Reading the Interface of a Minibinder for a GIY-YIG Nuclease Family Protein

The starting design is a 74-residue minibinder that lays its second and fourth helices against a GIY-YIG nuclease family protein from an Alphaproteobacteria bacterium. All structures and binding outcomes here are computed, not measured.

Target: MKAKRYGVYMMCSYPRAGAIYTGMSGDIPERAAQNAGLKTGGATWAKRYKARHLVYYELLDNYDLARKREDQIKGWKREWKVKLIEGFNPAWTDMREDLAYKLAQ

Starting design: DILEKLLSLLREAAENKNSAEAFFEGVDIIMKESESFSKEEKKEIKKALRDYARRKNGKMSYVVKLLEAVLDEQ

A model of the two together, with the target as the first chain:
């Protein structure tokens, strides 16, 4: 069974008060590395505001669900995005390696 | 009627194995319409959310906590 790689993710510049970028991807590890400046590409917005840390992700079954979920989350007040991250990742650690390990299993 | 739709989605999400779409549709309704619900309706929604969390063995519990906070903001 293939590991799920579609989903919604959030990048931040620093915990809680920093810039928060929401996106969706068919390959979250690759996109997060690009946005962190580790590979070419990525969002101009992420580079400008140094949103280099992957702090949230939802792995979803398919593209359509991920697109819908991204549209929903993008419409949220900032305070609810922060609270979502805090529930998922209270320490606000960069989760790129955690995700890579999870997907390798 | 919007309450009935929401409760139906949360029930479906709680009862079915492949439930993410129904759950996230319910989340969207709560995030958009929370101010439209009465105090008694919010109690009913919270009960359905807790039942969902219990039946899923705490899966998505962080989202349920967020939704309760949204419902409690007046």

On binder helix 2, Glu21, Phe24, Asp28 and Met31 follow the target surface from Leu60 to Trp80. On helix 4, Tyr62, Leu66, Ala69 and Val70 cover a largely hydrophobic patch around target Trp80, Leu84 and Phe88. Each design is made from the best so far, the parent sequence, and replaces it only if predicted binding improves.

Problem: Binder Glu21 touches target Leu65 and forms a salt bridge with Lys68, while binder Leu66 touches target Trp76, Trp80, Lys83 and Leu84. How is a design with lysine in place of Glu21 and valine in place of Leu66 expected to bind?

Solution: It is predicted to bind far more weakly than the parent sequence. Valine keeps leucine's partners, but the salt bridge disappears, as does a hydrogen bond from binder Tyr62 to target Tyr56. Either change could be responsible.

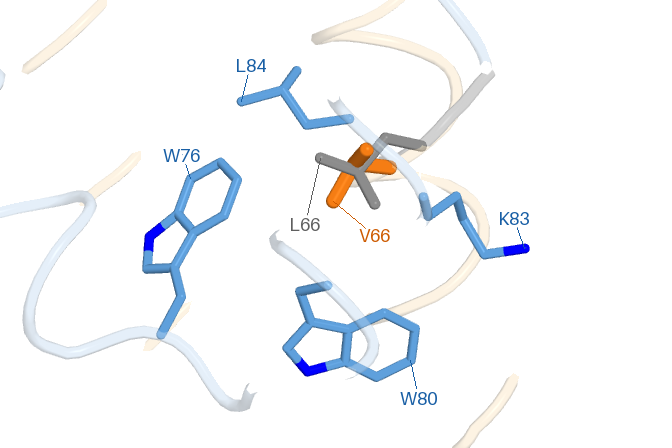
Valine (orange) in place of Leu66 (gray), with target Trp76, Trp80, Lys83 and Leu84 (blue). The close-ups each come from a single predicted structure, whose polar contacts are dashed; a bond that most other predictions lack is treated as absent in the text.

Problem: Binder Phe24 rests against target Leu60 and Arg69. Does aspartate in its place give better computed affinity?

Solution: No, predicted affinity is much poorer. No reliable pose emerges; a short, charged side chain probably cannot replace the ring's nonpolar packing.

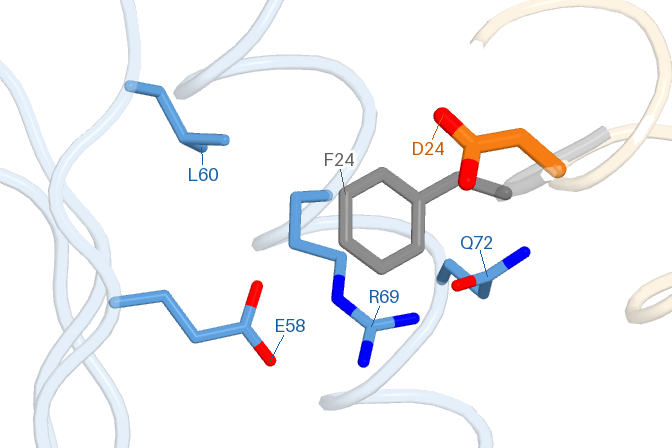
Aspartate in place of Phe24, with target Leu60 and Arg69.

Problem: How does valine in place of Leu66, beside the two target tryptophans, look on its own?

Solution: Poor; modelled binding deteriorates sharply. Valine reaches the same four residues, but binder Tyr62 again loses its hydrogen bond, and target Gln72 trades binder Asp28 for the Phe24 backbone. In this sequence, the shorter side chain may shift how the binder sits.

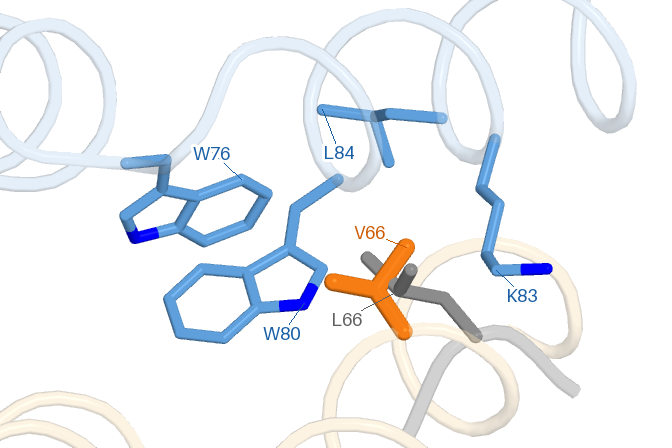
Valine in place of Leu66, with target Trp76, Trp80, Lys83 and Leu84.

Problem: Binder Ala69 touches target Lys83. Which is expected to bind more tightly, the parent sequence or a design with methionine in place of Ala69 and aspartate in place of Phe24?

Solution: The parent sequence, by a wide predicted margin. The design cannot be placed reliably, as with aspartate alone, so methionine's effect is unknown.

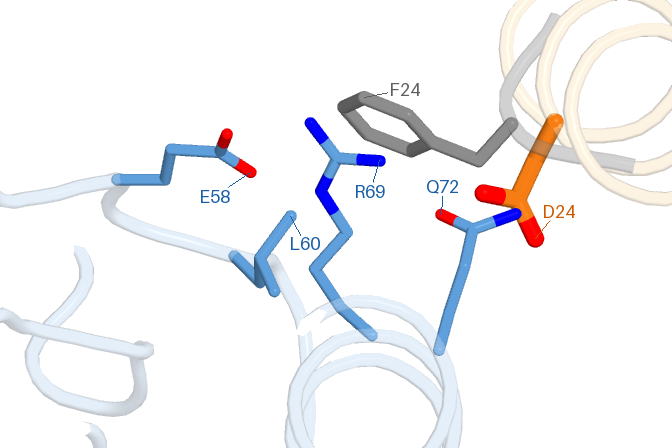
Aspartate in place of Phe24, with target Leu60 and Arg69.

Problem: Binder Ala20 grazes target Leu65. Do methionine in place of Ala20 and glutamine in place of Phe24 raise or reduce predicted affinity?

Solution: Computed affinity falls steeply. Methionine only brushes target Leu60. Position 24 gains a backbone hydrogen bond to target Gln72, which apparently cannot make up for the ring's lost packing.

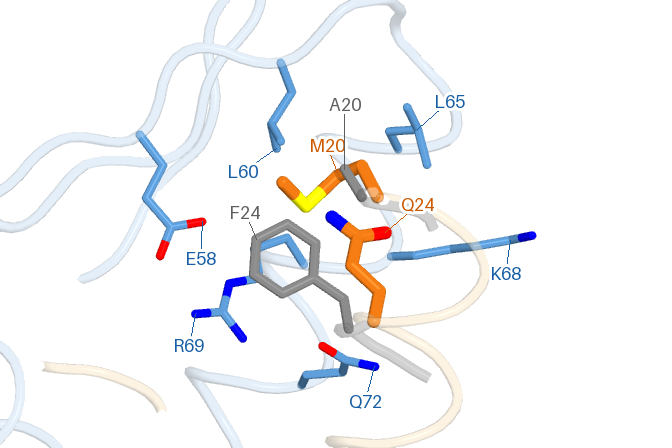
Glutamine in place of Phe24 and methionine in place of Ala20, with target Leu60, Leu65 and Gln72.

Problem: Binder Val70 and Glu73 touch target Trp80. How is a design expected to bind with isoleucine in place of Val70, methionine in place of Ala20, and leucines in place of Phe24 and Glu73?

Solution: It is predicted to bind more weakly. Met20 meets target Leu60 and Leu65, and both Trp80 contacts survive. However, binder Leu24 misses target Leu60, binder Ala69 leaves target Lys83, and Tyr62 loses its hydrogen bond; these losses may outweigh the gains.

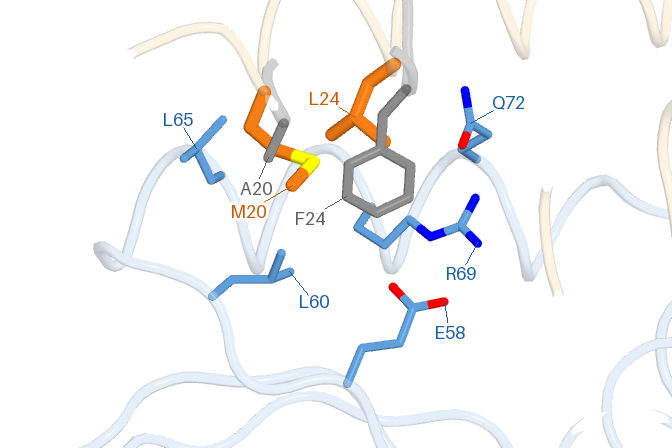
Leucine in place of Phe24 and methionine in place of Ala20, with target Leu60, Leu65 and Arg69.

Problem: Binder Ala69 and Val70 touch target Lys83 and Trp80, respectively. Do valine in place of Ala69 and alanine in place of Val70 give better modelled affinity?

Solution: No, expected affinity is far poorer. Both new residues touch target Trp80, and the contacts do not explain so large a drop.

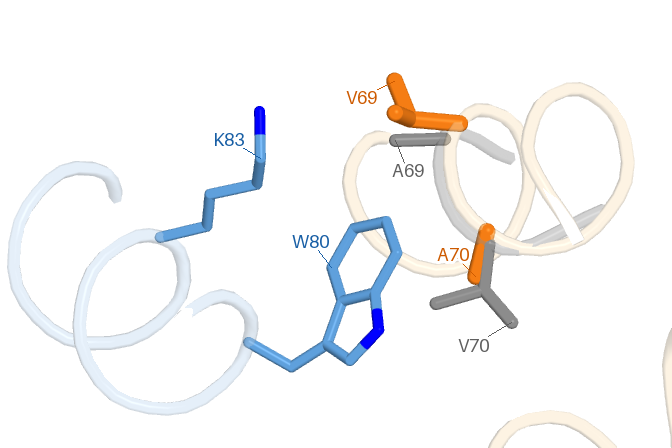
Valine in place of Ala69 and alanine in place of Val70, with target Trp80 and Lys83.

Problem: Binder Tyr62 lies against target Tyr56, Leu84, Gly87 and Phe88. How does glutamate in its place look, together with methionine in place of Phe24?

Solution: Poor; predicted binding deteriorates. Glutamate loses target Tyr56 and brings charge to a nonpolar patch, while methionine trades target Leu60 for Leu65. Either may hurt.

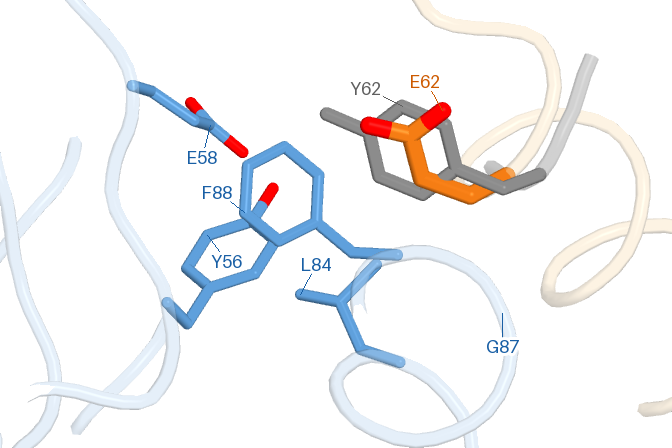
Glutamate in place of Tyr62, with target Tyr56, Leu84 and Phe88.

Problem: Binder Ala53, on helix 3, has no lasting target contact. Which is predicted to bind more tightly, the parent sequence or a design with leucine in place of Ala53 and proline in place of Tyr62?

Solution: The new design has the better computed affinity, and it becomes the parent sequence. Proline touches only target Gly87 and Phe88, and leucine makes no stable contact, so added contacts are not the explanation. Proline may suit the start of helix 4, or leucine may steady the fold.

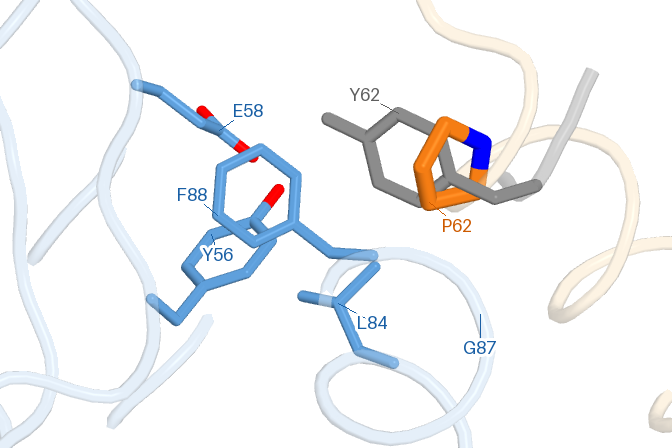
Proline in place of Tyr62, with target Tyr56, Gly87 and Phe88.

Problem: Binder Met31 touches target Trp76 and Trp80, and binder Glu21 pairs with target Lys68. Do proline in place of Met31 and glutamine in place of Glu21 raise or reduce predicted affinity?

Solution: Modelled affinity drops greatly. The salt bridge goes, and proline loses target Trp76 and may also distort helix 2.

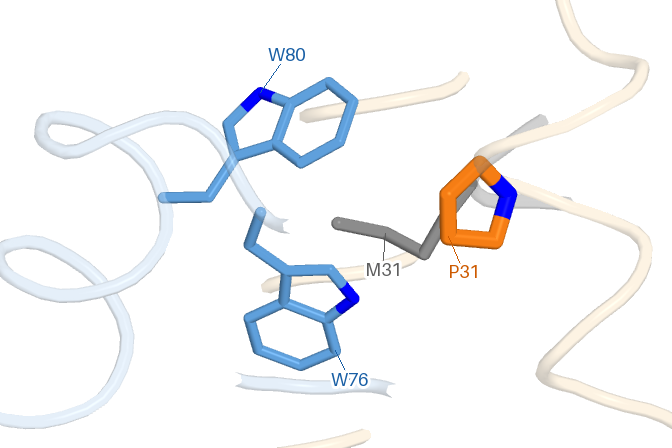
Proline in place of Met31, with target Trp76 and Trp80.

Problem: Binder Val27 skims target Arg69 and Trp76, while binder Leu66 now touches target Trp76, Trp80 and Lys83. How is a design expected to bind with arginine in place of Val27 and serine in place of Leu66?

Solution: It is predicted to bind much more weakly, with no dependable pose. Polar side chains probably suit the surface around the tryptophans poorly.

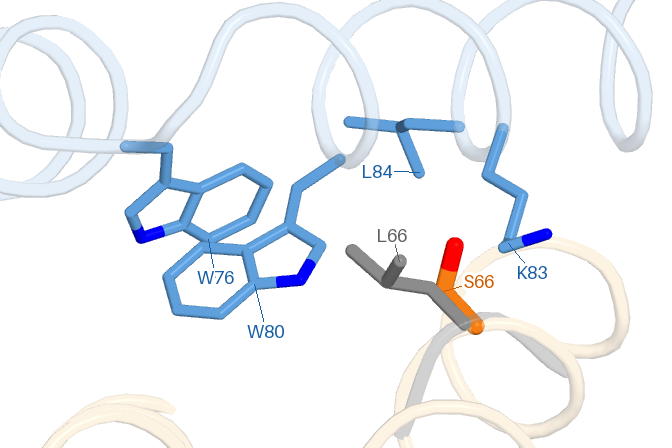
Serine in place of Leu66, overlaid on the parent's pose, with target Trp76 and Trp80.

Problem: Binder Asp28 lightly touches target Gln72. Does tryptophan in its place, with phenylalanine in place of Met31, give better predicted affinity?

Solution: No, computed affinity is far poorer. The pose is uncertain, but two bulky rings may crowd helix 2 away from the target.

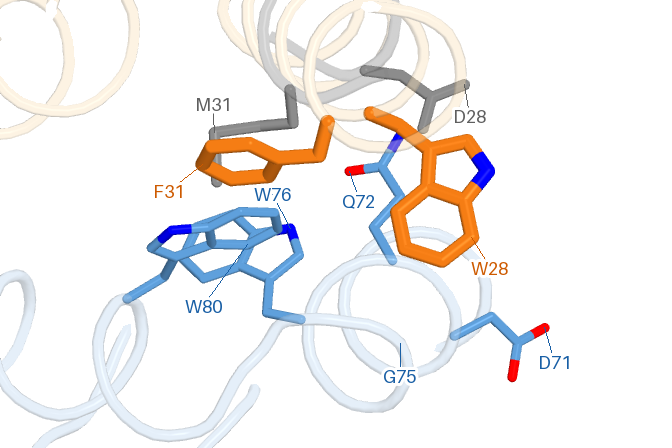
Phenylalanine in place of Met31 and tryptophan in place of Asp28, with target Gln72, Trp76 and Trp80.

Problem: How does lysine in place of Glu21, the partner of target Lys68, look by itself?

Solution: Unremarkable, with predicted binding about unchanged, so glutamate stays. Lysine leans on target Leu65 instead, suggesting that the salt bridge is dispensable here.

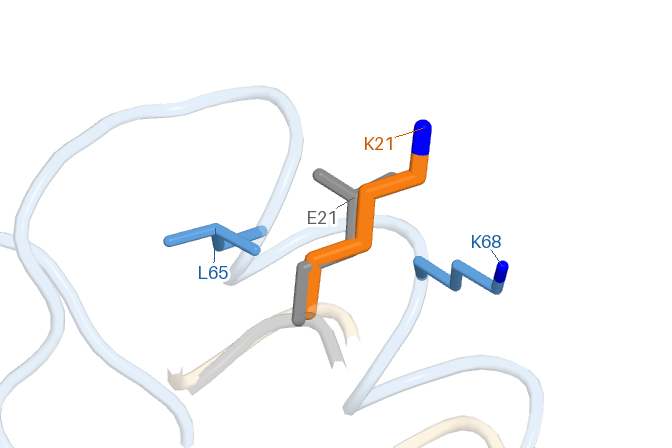
Lysine in place of Glu21, with target Leu65 and Lys68.

Problem: Binder Pro62, Leu66 and Val70 line the hydrophobic patch, and Glu73 sits near the like charge of target Glu79. Which is expected to bind more tightly, the parent sequence or a design with lysine in place of Pro62, tyrosine in place of Leu66, isoleucine in place of Val70 and alanine in place of Glu73?

Solution: The prediction strongly favors the parent sequence. The design finds no convincing pose. Tyrosine may be too large, but no single change can be blamed.

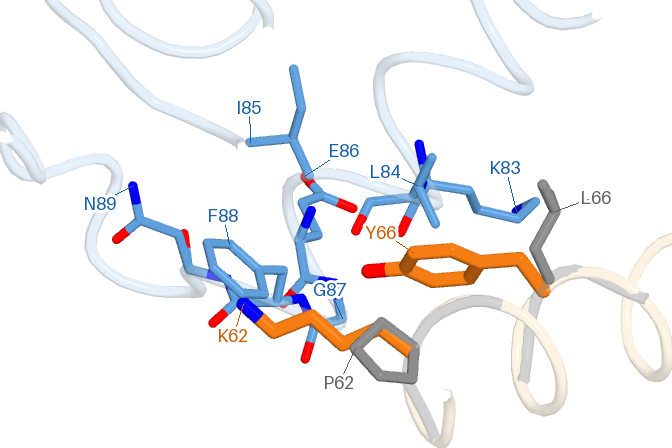
Tyrosine in place of Leu66 and lysine in place of Pro62, overlaid on the parent's pose, with target Lys83, Leu84 and Phe88.

Problem: Binder Pro62 touches target Gly87 and Phe88. Does phenylalanine in its place raise or reduce computed affinity?

Solution: Predicted affinity decreases, although the ring adds contacts with target Tyr56 and Leu84. Proline's rigid backbone may matter more than extra contact.

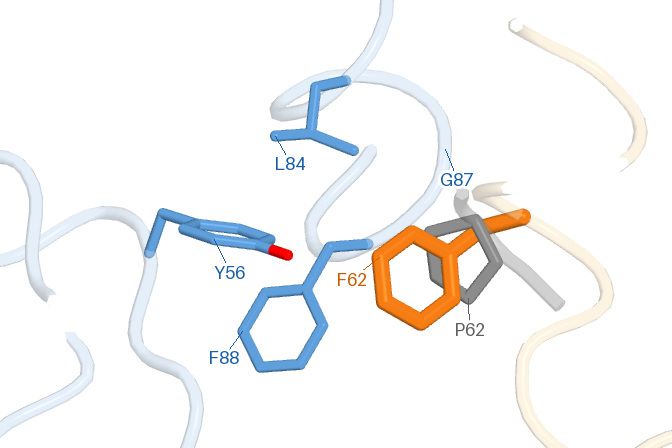
Phenylalanine in place of Pro62, with target Tyr56, Leu84 and Phe88.

Problem: Binder Leu66 still touches target Trp76, Trp80 and Lys83. How is the current parent sequence expected to bind with valine in place of Leu66?

Solution: It is predicted to bind more tightly, and valine is carried forward. Valine also reaches target Leu84, and binder Ala69 gains target Trp80. The same change hurt earlier, so Pro62, Leu53 or both probably let helix 4 settle differently.

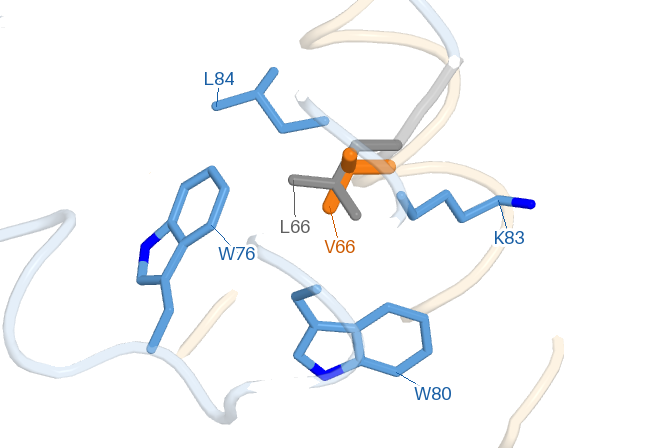
Valine in place of Leu66, with target Trp76, Trp80, Lys83 and Leu84.

Problem: Binder Ala20 grazes target Leu65, binder Asp28 touches target Gln72, and binder Leu3 and Met60 lack lasting target contacts. Do phenylalanines in place of Leu3 and Met60, leucine in place of Ala20 and asparagine in place of Asp28 give better predicted affinity?

Solution: Yes, modelled affinity is better, and all four are kept. Leu20 settles against target Leu65, Phe60 reaches target Glu58, and Asn28 keeps target Gln72, while Phe3 stays off the interface. The broader packing may help, though no change is tested alone.

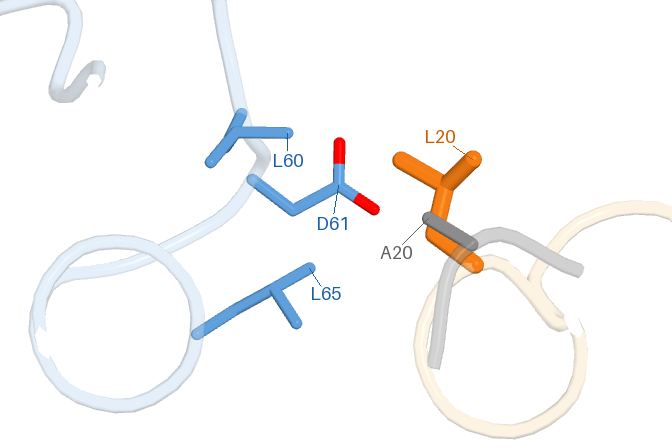
Leucine in place of Ala20, with target Leu60, Asp61 and Leu65.

Problem: Binder Asn28, Phe60, Pro62 and Val66 all touch the target. How does a design look with aspartate in place of Asn28, methionine in place of Phe60, tyrosine in place of Pro62 and leucine in place of Val66?

Solution: Poor; predicted binding deteriorates. Tyrosine adds target Tyr56 and Leu84, but binder positions 60, 63 and 69 lose target Glu58, Leu84 and Trp80, respectively. Larger side chains may prop helix 4 away.

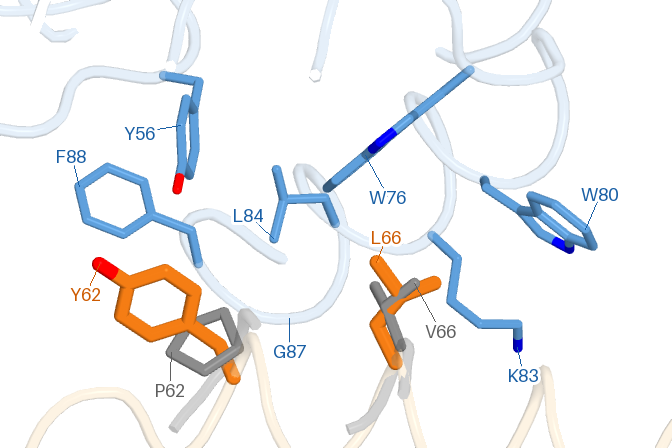
Leucine in place of Val66 and tyrosine in place of Pro62, with target Tyr56, Trp80 and Leu84.

The best design carries Phe3, Leu20, Asn28, Leu53, Phe60, Pro62 and Val66. It is predicted to bind far better than the start, with a confidently modelled interface.

Final design: DIFEKLLSLLREAAENKNSLEAFFEGVNIIMKESESFSKEEKKEIKKALRDYLRRKNGKFSPVVKVLEAVLDEQ

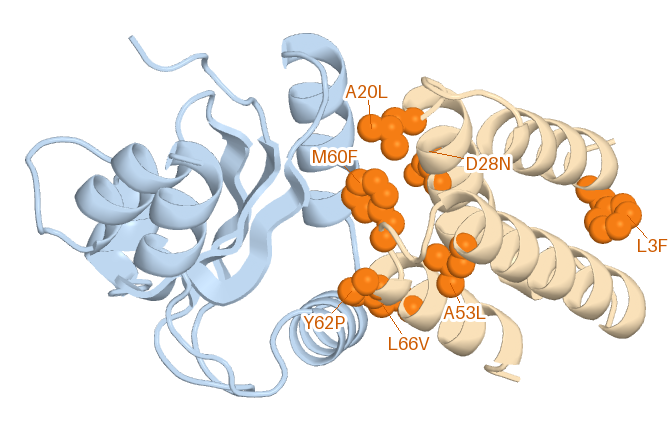
The final complex, with the target pale blue, the binder pale orange and side chains that differ from the start as orange spheres.

The predictions favor a mostly nonpolar binder face with closely fitted side chains. On helix 2, they favor phenylalanine at 24 against target Leu60 and Arg69, and methionine at 31 against target Trp76 and Trp80. On helix 4, they favor proline at 62 beside target Gly87 and Phe88, and compact residues at 66, 69 and 70 around target Trp80, with valine at 66 helping only once Pro62 and Leu53 are present. Binder Leu20 and Phe60 may usefully widen the interface, while position 21 tolerates either charge.

The predictions argue against aspartate at 24 and an aromatic ring at 62. Less certainly, because these came with other changes, they disfavor other replacements for Phe24, proline at 31, bulky rings at 28 and 31, and polar side chains at 27 and 66.